# Designing a minibinder against a PTS EIIB domain

Our target is a PTS EIIB type-4 domain-containing protein from Bacillota, possibly just one domain of it. The site combines a helix rich in greasy side chains with a neighboring loop, and our binder is a helical protein of 89 residues.

Here is the target: MVELCRIDDRLLHGQVAVTWVGAVAPEAILIANDEAATNEMSKLALKMAKPAGVKLAVKTIDEAAALLNNPKAAKIKIFLITRTIQDTLRLVSMTDQIHRVNIGGVKNKEGGKMIAAAVCLDNDDLHDLMKLRKRVDEVELRMVPTEHRISIDKYLREEEVEV

Here is the starting design: SREELLRELLSILAEFLESQGRSATFSVYFDEDSGRFFYFFDVDGADRRILEQLVSSVEEMDDEELERLRSYSEEELRELIRLFLERVQ

In silico complex, binder last:
Amino acid sequence: MVELCRIDDRLLHGQVAVTWVGAVAPEAILIANDEAATNEMSKLALKMAKPAGVKLAVKTIDEAAALLNNPKAAKIKIFLITRTIQDTLRLVSMTDQIHRVNIGGVKNKEGGKMIAAAVCLDNDDLHDLMKLRKRVDEVELRMVPTEHRISIDKYLREEEVEV
Amino acid sequence: SREELLRELLSILAEFLESQGRSATFSVYFDEDSGRFFYFFDVDGADRRILEQLVSSVEEMDDEELERLRSYSEEELRELIRLFLERVQ
Repeated sequence: MVELCRIDDRLLHGQVAVTWVGAVAPEAILIANDEAATNEMSKLALKMAKPAGVKLAVKTIDEAAALLNNPKAAKIKIFLITRTIQDTLRLVSMTDQIHRVNIGGVKNKEGGKMIAAAVCLDNDDLHDLMKLRKRVDEVELRMVPTEHRISIDKYLREEEVEV
Repeated sequence: SREELLRELLSILAEFLESQGRSATFSVYFDEDSGRFFYFFDVDGADRRILEQLVSSVEEMDDEELERLRSYSEEELRELIRLFLERVQ
């Protein structure tokens, strides 16, 4: 069962390991990212950064969807990490196991607006978030678990979603 | 050996810290009976966590991961340490 899906442009890093892994208390971390899954050195570096006593898997988006659709995954408390909104939208098109999404980091880009310290959204991101919001129960923005949740709906209210 | 691999990785990490004006000295031993590293670090508190994470990761490596690490050139080990640092900062 996916307890939380976090979007983080740095995937797993020290702050996530110290705060979010502790708060979610998962049995397994699943990193869904095509680039990381197909580069053995990048995969090894991610494994080296994991907290002790927690299992970690690095999978392509397709492999992650297949894993989440396997009934055996329903018994495992999973903390899912993706790099981008677009990758997350791809995942939810292939699995219905993702219910709660945290936006933790979205890479700076030209034409984007900073809506939080590590979150930069452009119009394409907002459009994709509208689609994502239709597929999941909650999309919320927090840097650390102890902050108040800010629903992404607040930022989407001005864009009527056709999908 | 697992001990030799960790010493090499720690040496690379220490060089990185020294290039930034931060002193790092260490000694490590792998105890075959317990499967644990014993270590001493003389570093700043924040850097200590990074070195301890590296120790823990090498402790937990399986034979396949160790073999991959043994196959890396010095340049590849330096790149691995750069990637590791990007994760643990």

Every structure and outcome we discuss is computed, and nothing is measured at the bench. Each trial mutates the best design so far, the incumbent, and is compared with it.

## Tyr72→Asn

Given Tyr72→Asn, the binder is predicted to bind worse. From a binder loop, the tyrosine rests against the target's Met41, which asparagine only grazes. Binder Glu79 also loses Met41, and binder Arg68 stops packing against target Glu40. A small polar amide is probably poor cover for a greasy methionine.

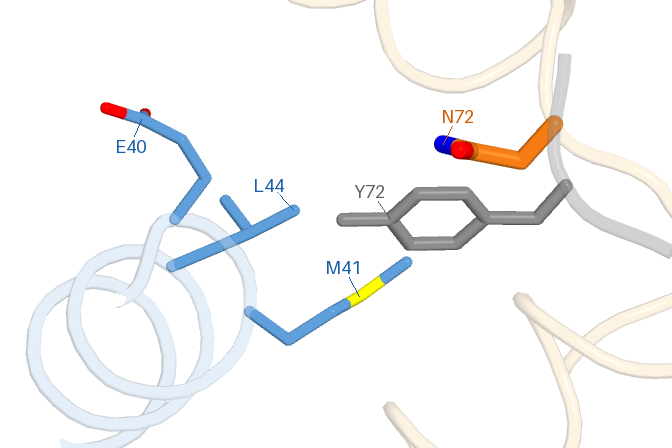
Tyr72→Asn near target Glu40, Met41 and Leu44, with the old side chain gray, the new one orange and the target's residues blue. In every panel, a dashed line is a polar contact in that particular model; a bond that most other predictions lack is treated as absent in the text.

## Glu65→Arg/Leu69→Val/Leu80→Met

Carrying Glu65→Arg/Leu69→Val/Leu80→Met, the modelled complex appears far less stable than the incumbent's. In binder helix 3, Arg65 reaches the target's Leu44 but replaces a salt bridge to its Lys47 with neighboring positive charges. Position 69 skims Leu44 either way.

In helix 4, Leu80 lies across target Met41, Leu44, Ala45 and Met48, whereas methionine keeps only Met41 and Leu44. Binder Met61 loses Met48 too. Repulsion and thinner packing are both plausible causes, and we cannot separate them.

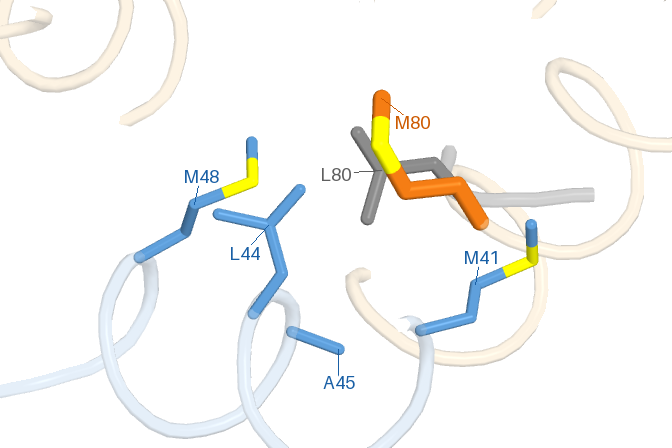
Leu80→Met beside target Met41, Leu44, Ala45 and Met48.

## Glu86→Gly

With Glu86→Gly, the binder's predicted grip stays about as it was. This helix 4 glutamate makes a backbone hydrogen bond with the target's Arg10, while glycine makes no lasting contact. That bond seems dispensable, and we keep the incumbent.

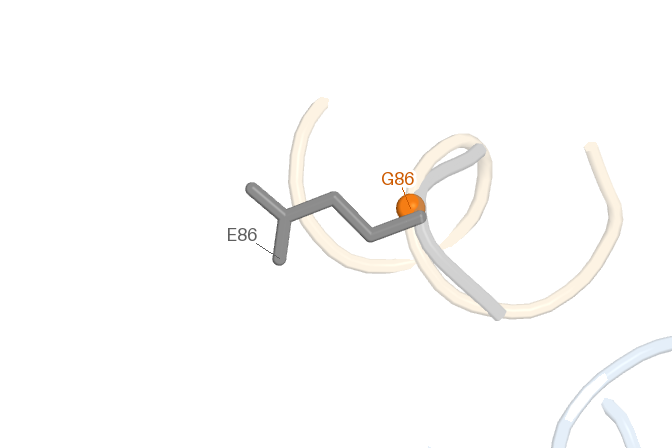
Glu86→Gly, with no target residue close enough to be drawn.

## Glu76→Gln

If we introduce Glu76→Gln, binding is expected to be much the same. Both side chains lean from helix 4 against the target's Met41, so the charge appears to matter little. Glu76 stays.

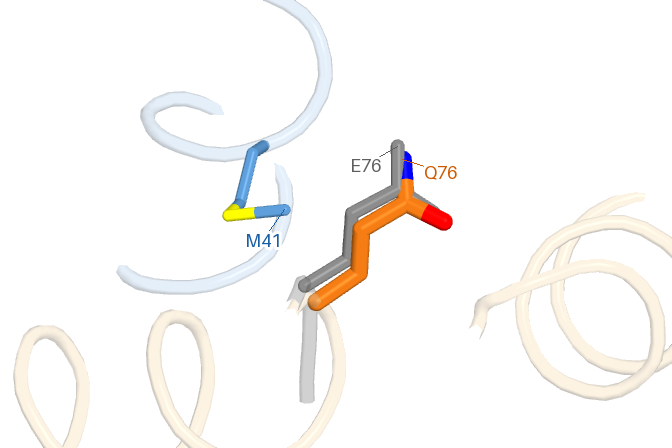
Glu76→Gln next to target Met41.

## Arg87→Glu

With Arg87→Glu, the modelled complex looks about as stable as before. The helix 4 arginine hydrogen-bonds to the backbone of target Arg10 and sits near the like-charged target Arg83. Glutamate removes that pairing and bonds to the backbone of target Leu12. Both touch the target's Leu46 and Ala49 and bond backbone to backbone with its Gly14. The sign of the charge seems unimportant, and Arg87 stays.

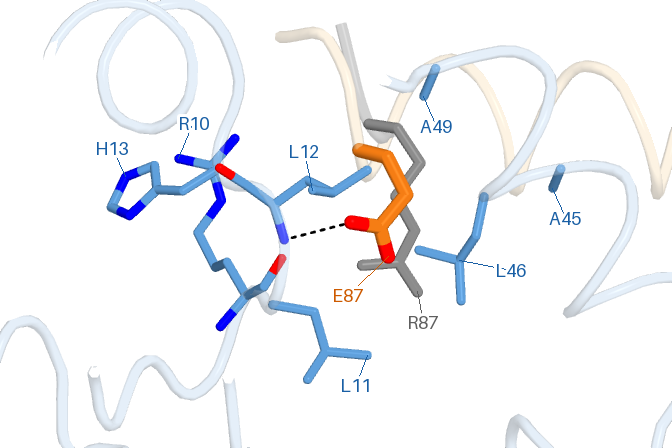
Arg87→Glu among target Arg10, Leu12, Leu46 and Ala49.

## Ser57→Ala/Asp63→Glu/Glu65→Asp

We alter the binder by Ser57→Ala/Asp63→Glu/Glu65→Asp, and its predicted grip tightens. In helix 2, alanine meets the target's Met48 as serine did, but without a polar hydroxyl. In helix 3, position 63 makes no sustained contact before or after, while the shorter Asp65 keeps the salt bridge to target Lys47 and adds packing against target Leu44.

Either the greasier contact or the closer fit could help, but no mutation is isolated. All three pass into the new incumbent.

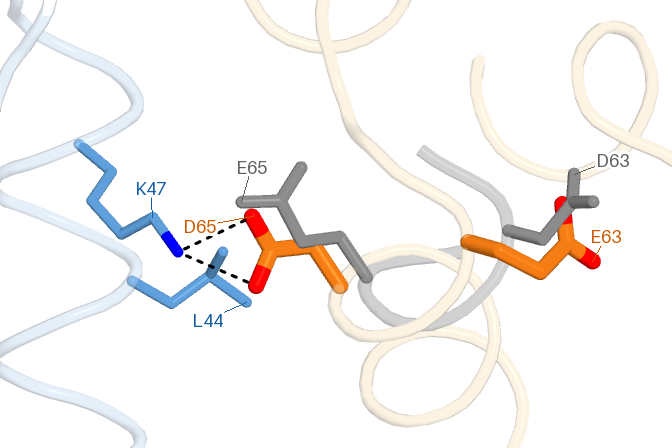
Glu65→Asp and Asp63→Glu, with target Leu44 and Lys47.

## Glu76→Arg/Leu80→Arg/Phe84→Met

Given Glu76→Arg/Leu80→Arg/Phe84→Met, the binder is predicted to bind far worse. These helix 4 positions cover the target helix from Met41 to Met48, with Phe84 against the latter. After mutation the binder cannot be placed reliably, so we have no new contacts to read. Burying a charge at position 80 is a reasonable suspect, though the other mutations may contribute.

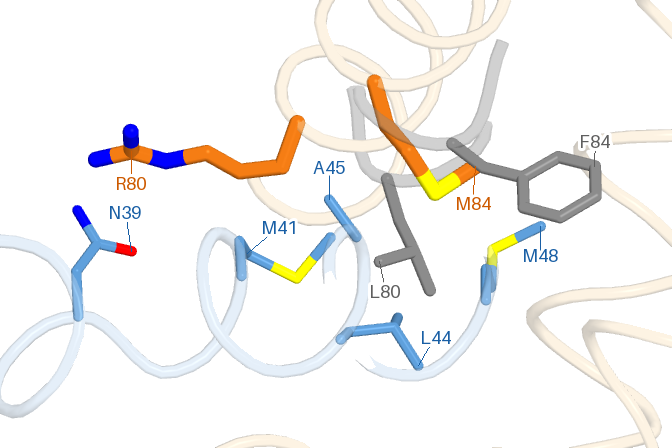
Leu80→Arg and Phe84→Met by target Met41, Leu44, Ala45 and Met48.

## Glu76→Ala

Carrying Glu76→Ala, the modelled complex appears about as stable as the incumbent's. Alanine all but gives up the target's Met41, while binder Gln53 picks up target Ala49. Together with the glutamine result, this suggests that position 76 contributes little. We leave it unchanged.

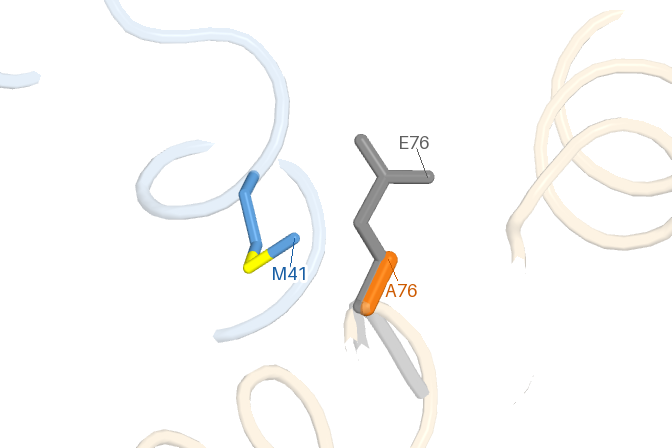
Glu76→Ala next to target Met41.

## Arg87→Tyr

With Arg87→Tyr, the predicted grip tightens. Arginine's hydrogen bonds to the backbone of target Arg10 and Leu12 go, but the backbone bond to target Gly14 survives. The ring keeps the target's Leu46 and Ala49 and adds packing against its Leu12 and Ala45. Elsewhere, binder Arg49 engages target Gln15, and binder Leu83 reaches Ala45.

A broad aromatic face probably suits this nonpolar junction of loop and helix better than either charge. This becomes the incumbent.

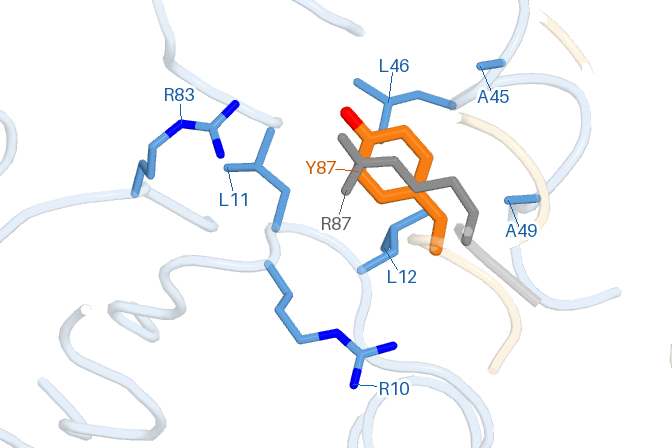
Arg87→Tyr among target Arg10, Leu12, Ala45, Leu46 and Ala49.

## Glu60→Ser

If the binder is given Glu60→Ser, it is expected to bind about the same. The helix 2 glutamate forms a salt bridge with the target's Lys50, and serine makes no lasting contact. Water may compete for this bridge, leaving it worth little. Glu60 stays.

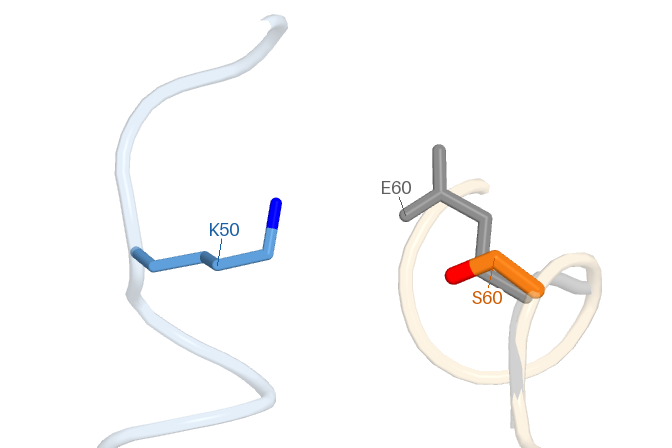
Glu60→Ser near target Lys50.

## Leu83→Glu/Phe84→Tyr/Tyr87→His

Carrying Leu83→Glu/Phe84→Tyr/Tyr87→His, the modelled complex appears less stable. Binder position 83 trades packing against target Met41 and Ala45 for a hydrogen bond and contact with target Ser42. Tyr84 retains phenylalanine's contacts with target Met48 and Ala49. His87 bonds to the backbone of target Leu12 but no longer packs against that residue or Ala49, and binder Arg49 releases target Gln15.

Polar bonds seem a poor exchange for greasy contact here, though we cannot single out one mutation.

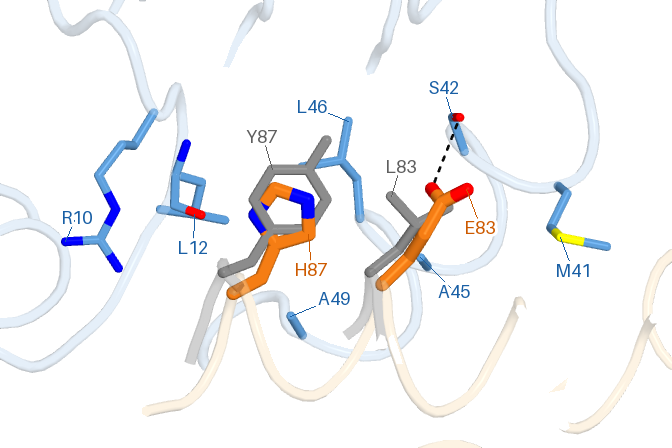
Tyr87→His and Leu83→Glu with target Leu12, Met41, Ser42, Ala45 and Ala49.

## Arg49→Thr

We alter the binder by Arg49→Thr, and the predicted grip is essentially unchanged. This helix 2 arginine touches and hydrogen-bonds to the target's Gln15, while threonine does neither. So that contact is probably not why Tyr87 helps. The incumbent stands.

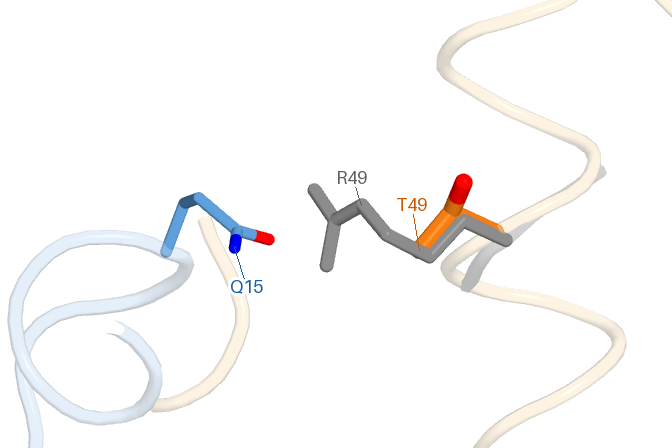
Arg49→Thr near target Gln15.

## Arg49→Tyr/Tyr72→His/Leu83→Tyr

Given Arg49→Tyr/Tyr72→His/Leu83→Tyr, the binder is predicted to bind worse. Tyr49 preserves the hydrogen bond to target Gln15, and His72 still meets target Met41. Tyr83 keeps Met41 but leaves the target's Ala45 for its Asn39 and Ser42.

The effects spread: binder Tyr87 swaps target Leu12 for a bond to Ser42, binder Glu60 and Glu76 lose their contacts, and binder Leu69 gains target Leu44. The bulkier residue at 83 may shift helix 4, but it is not tested alone.

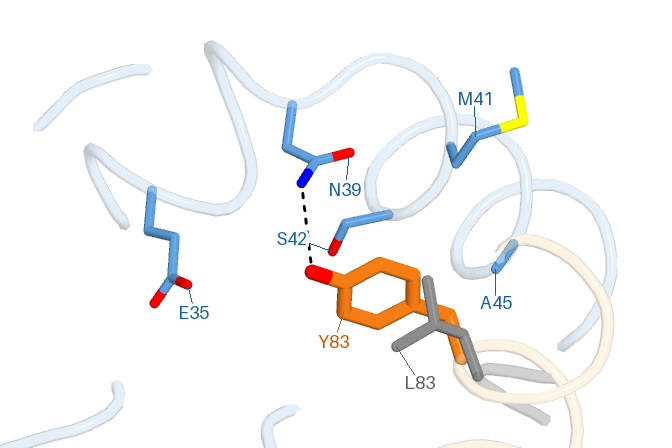
Leu83→Tyr beside target Asn39, Met41, Ser42 and Ala45.

## Tyr87→Leu

With Tyr87→Leu, the modelled complex looks less stable than the incumbent's. Leucine retains target Ala45, Leu46 and Ala49 and the backbone bond to target Gly14, but misses target Leu12. Binder Leu83 also loses Ala45, and binder Arg49 stops packing against target Gln15. Being greasy is apparently not enough, and the ring's reach seems to matter.

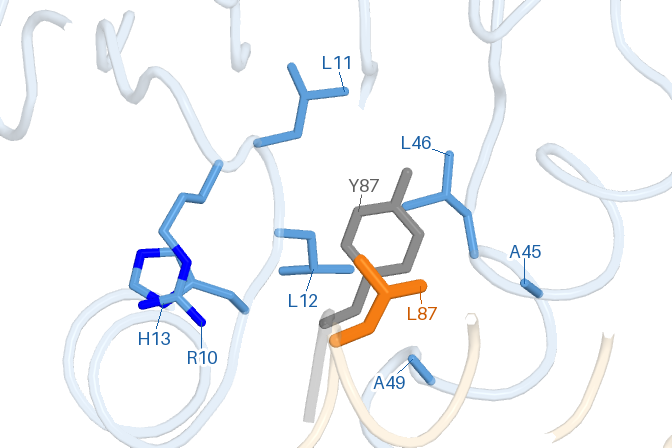
Tyr87→Leu among target Leu12, Ala45, Leu46 and Ala49.

## Gln89→Glu

With Gln89→Glu, the predicted grip stays about as it was. The binder's terminal residue bonds to target Arg10 through the backbone either way, and the added charge forms no salt bridge. We keep Gln89.

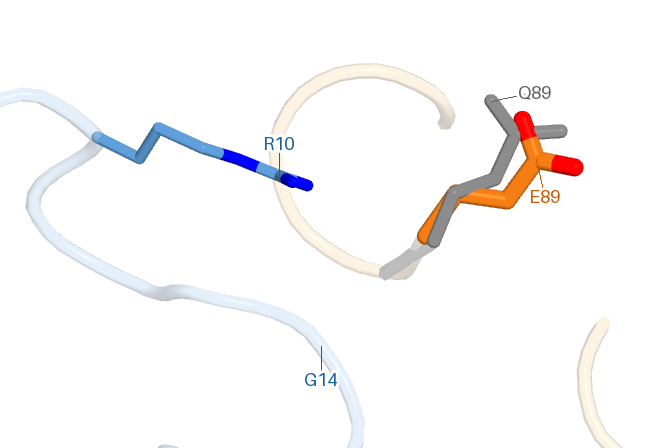
Gln89→Glu near target Arg10 and Gly14.

## What this target wants

The best design carries Ser57→Ala/Asp63→Glu/Glu65→Asp/Arg87→Tyr. It is predicted to bind better than the start, with a confidently modelled interface.

Here is its sequence: SREELLRELLSILAEFLESQGRSATFSVYFDEDSGRFFYFFDVDGADRRILEQLVSAVEEMDEEDLERLRSYSEEELRELIRLFLEYVQ

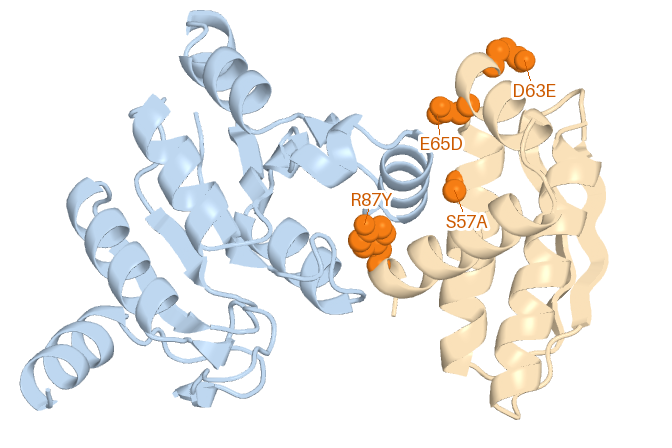
The final complex, with the target pale blue, the binder pale orange and side chains that differ from the start as orange spheres.

The predictions favor nonpolar cover along the target helix from Met41 to Ala49, supplied by binder Leu80, Leu83 and Phe84, although these are only tested in combinations. Single mutations give firmer support to tyrosine at binder position 72, against target Met41, and at 87, reaching from the target helix to its Leu12. The favored design also has alanine at 57, against target Met48, and a short acid at 65, facing target Lys47. Binder positions 49, 60, 76, 86 and 89 tolerate the single mutations tried.

The predictions argue against shrinking either tyrosine and, more tentatively, against a positive charge facing target Lys47 or replacing the leucines that cover the target helix with charged or longer side chains.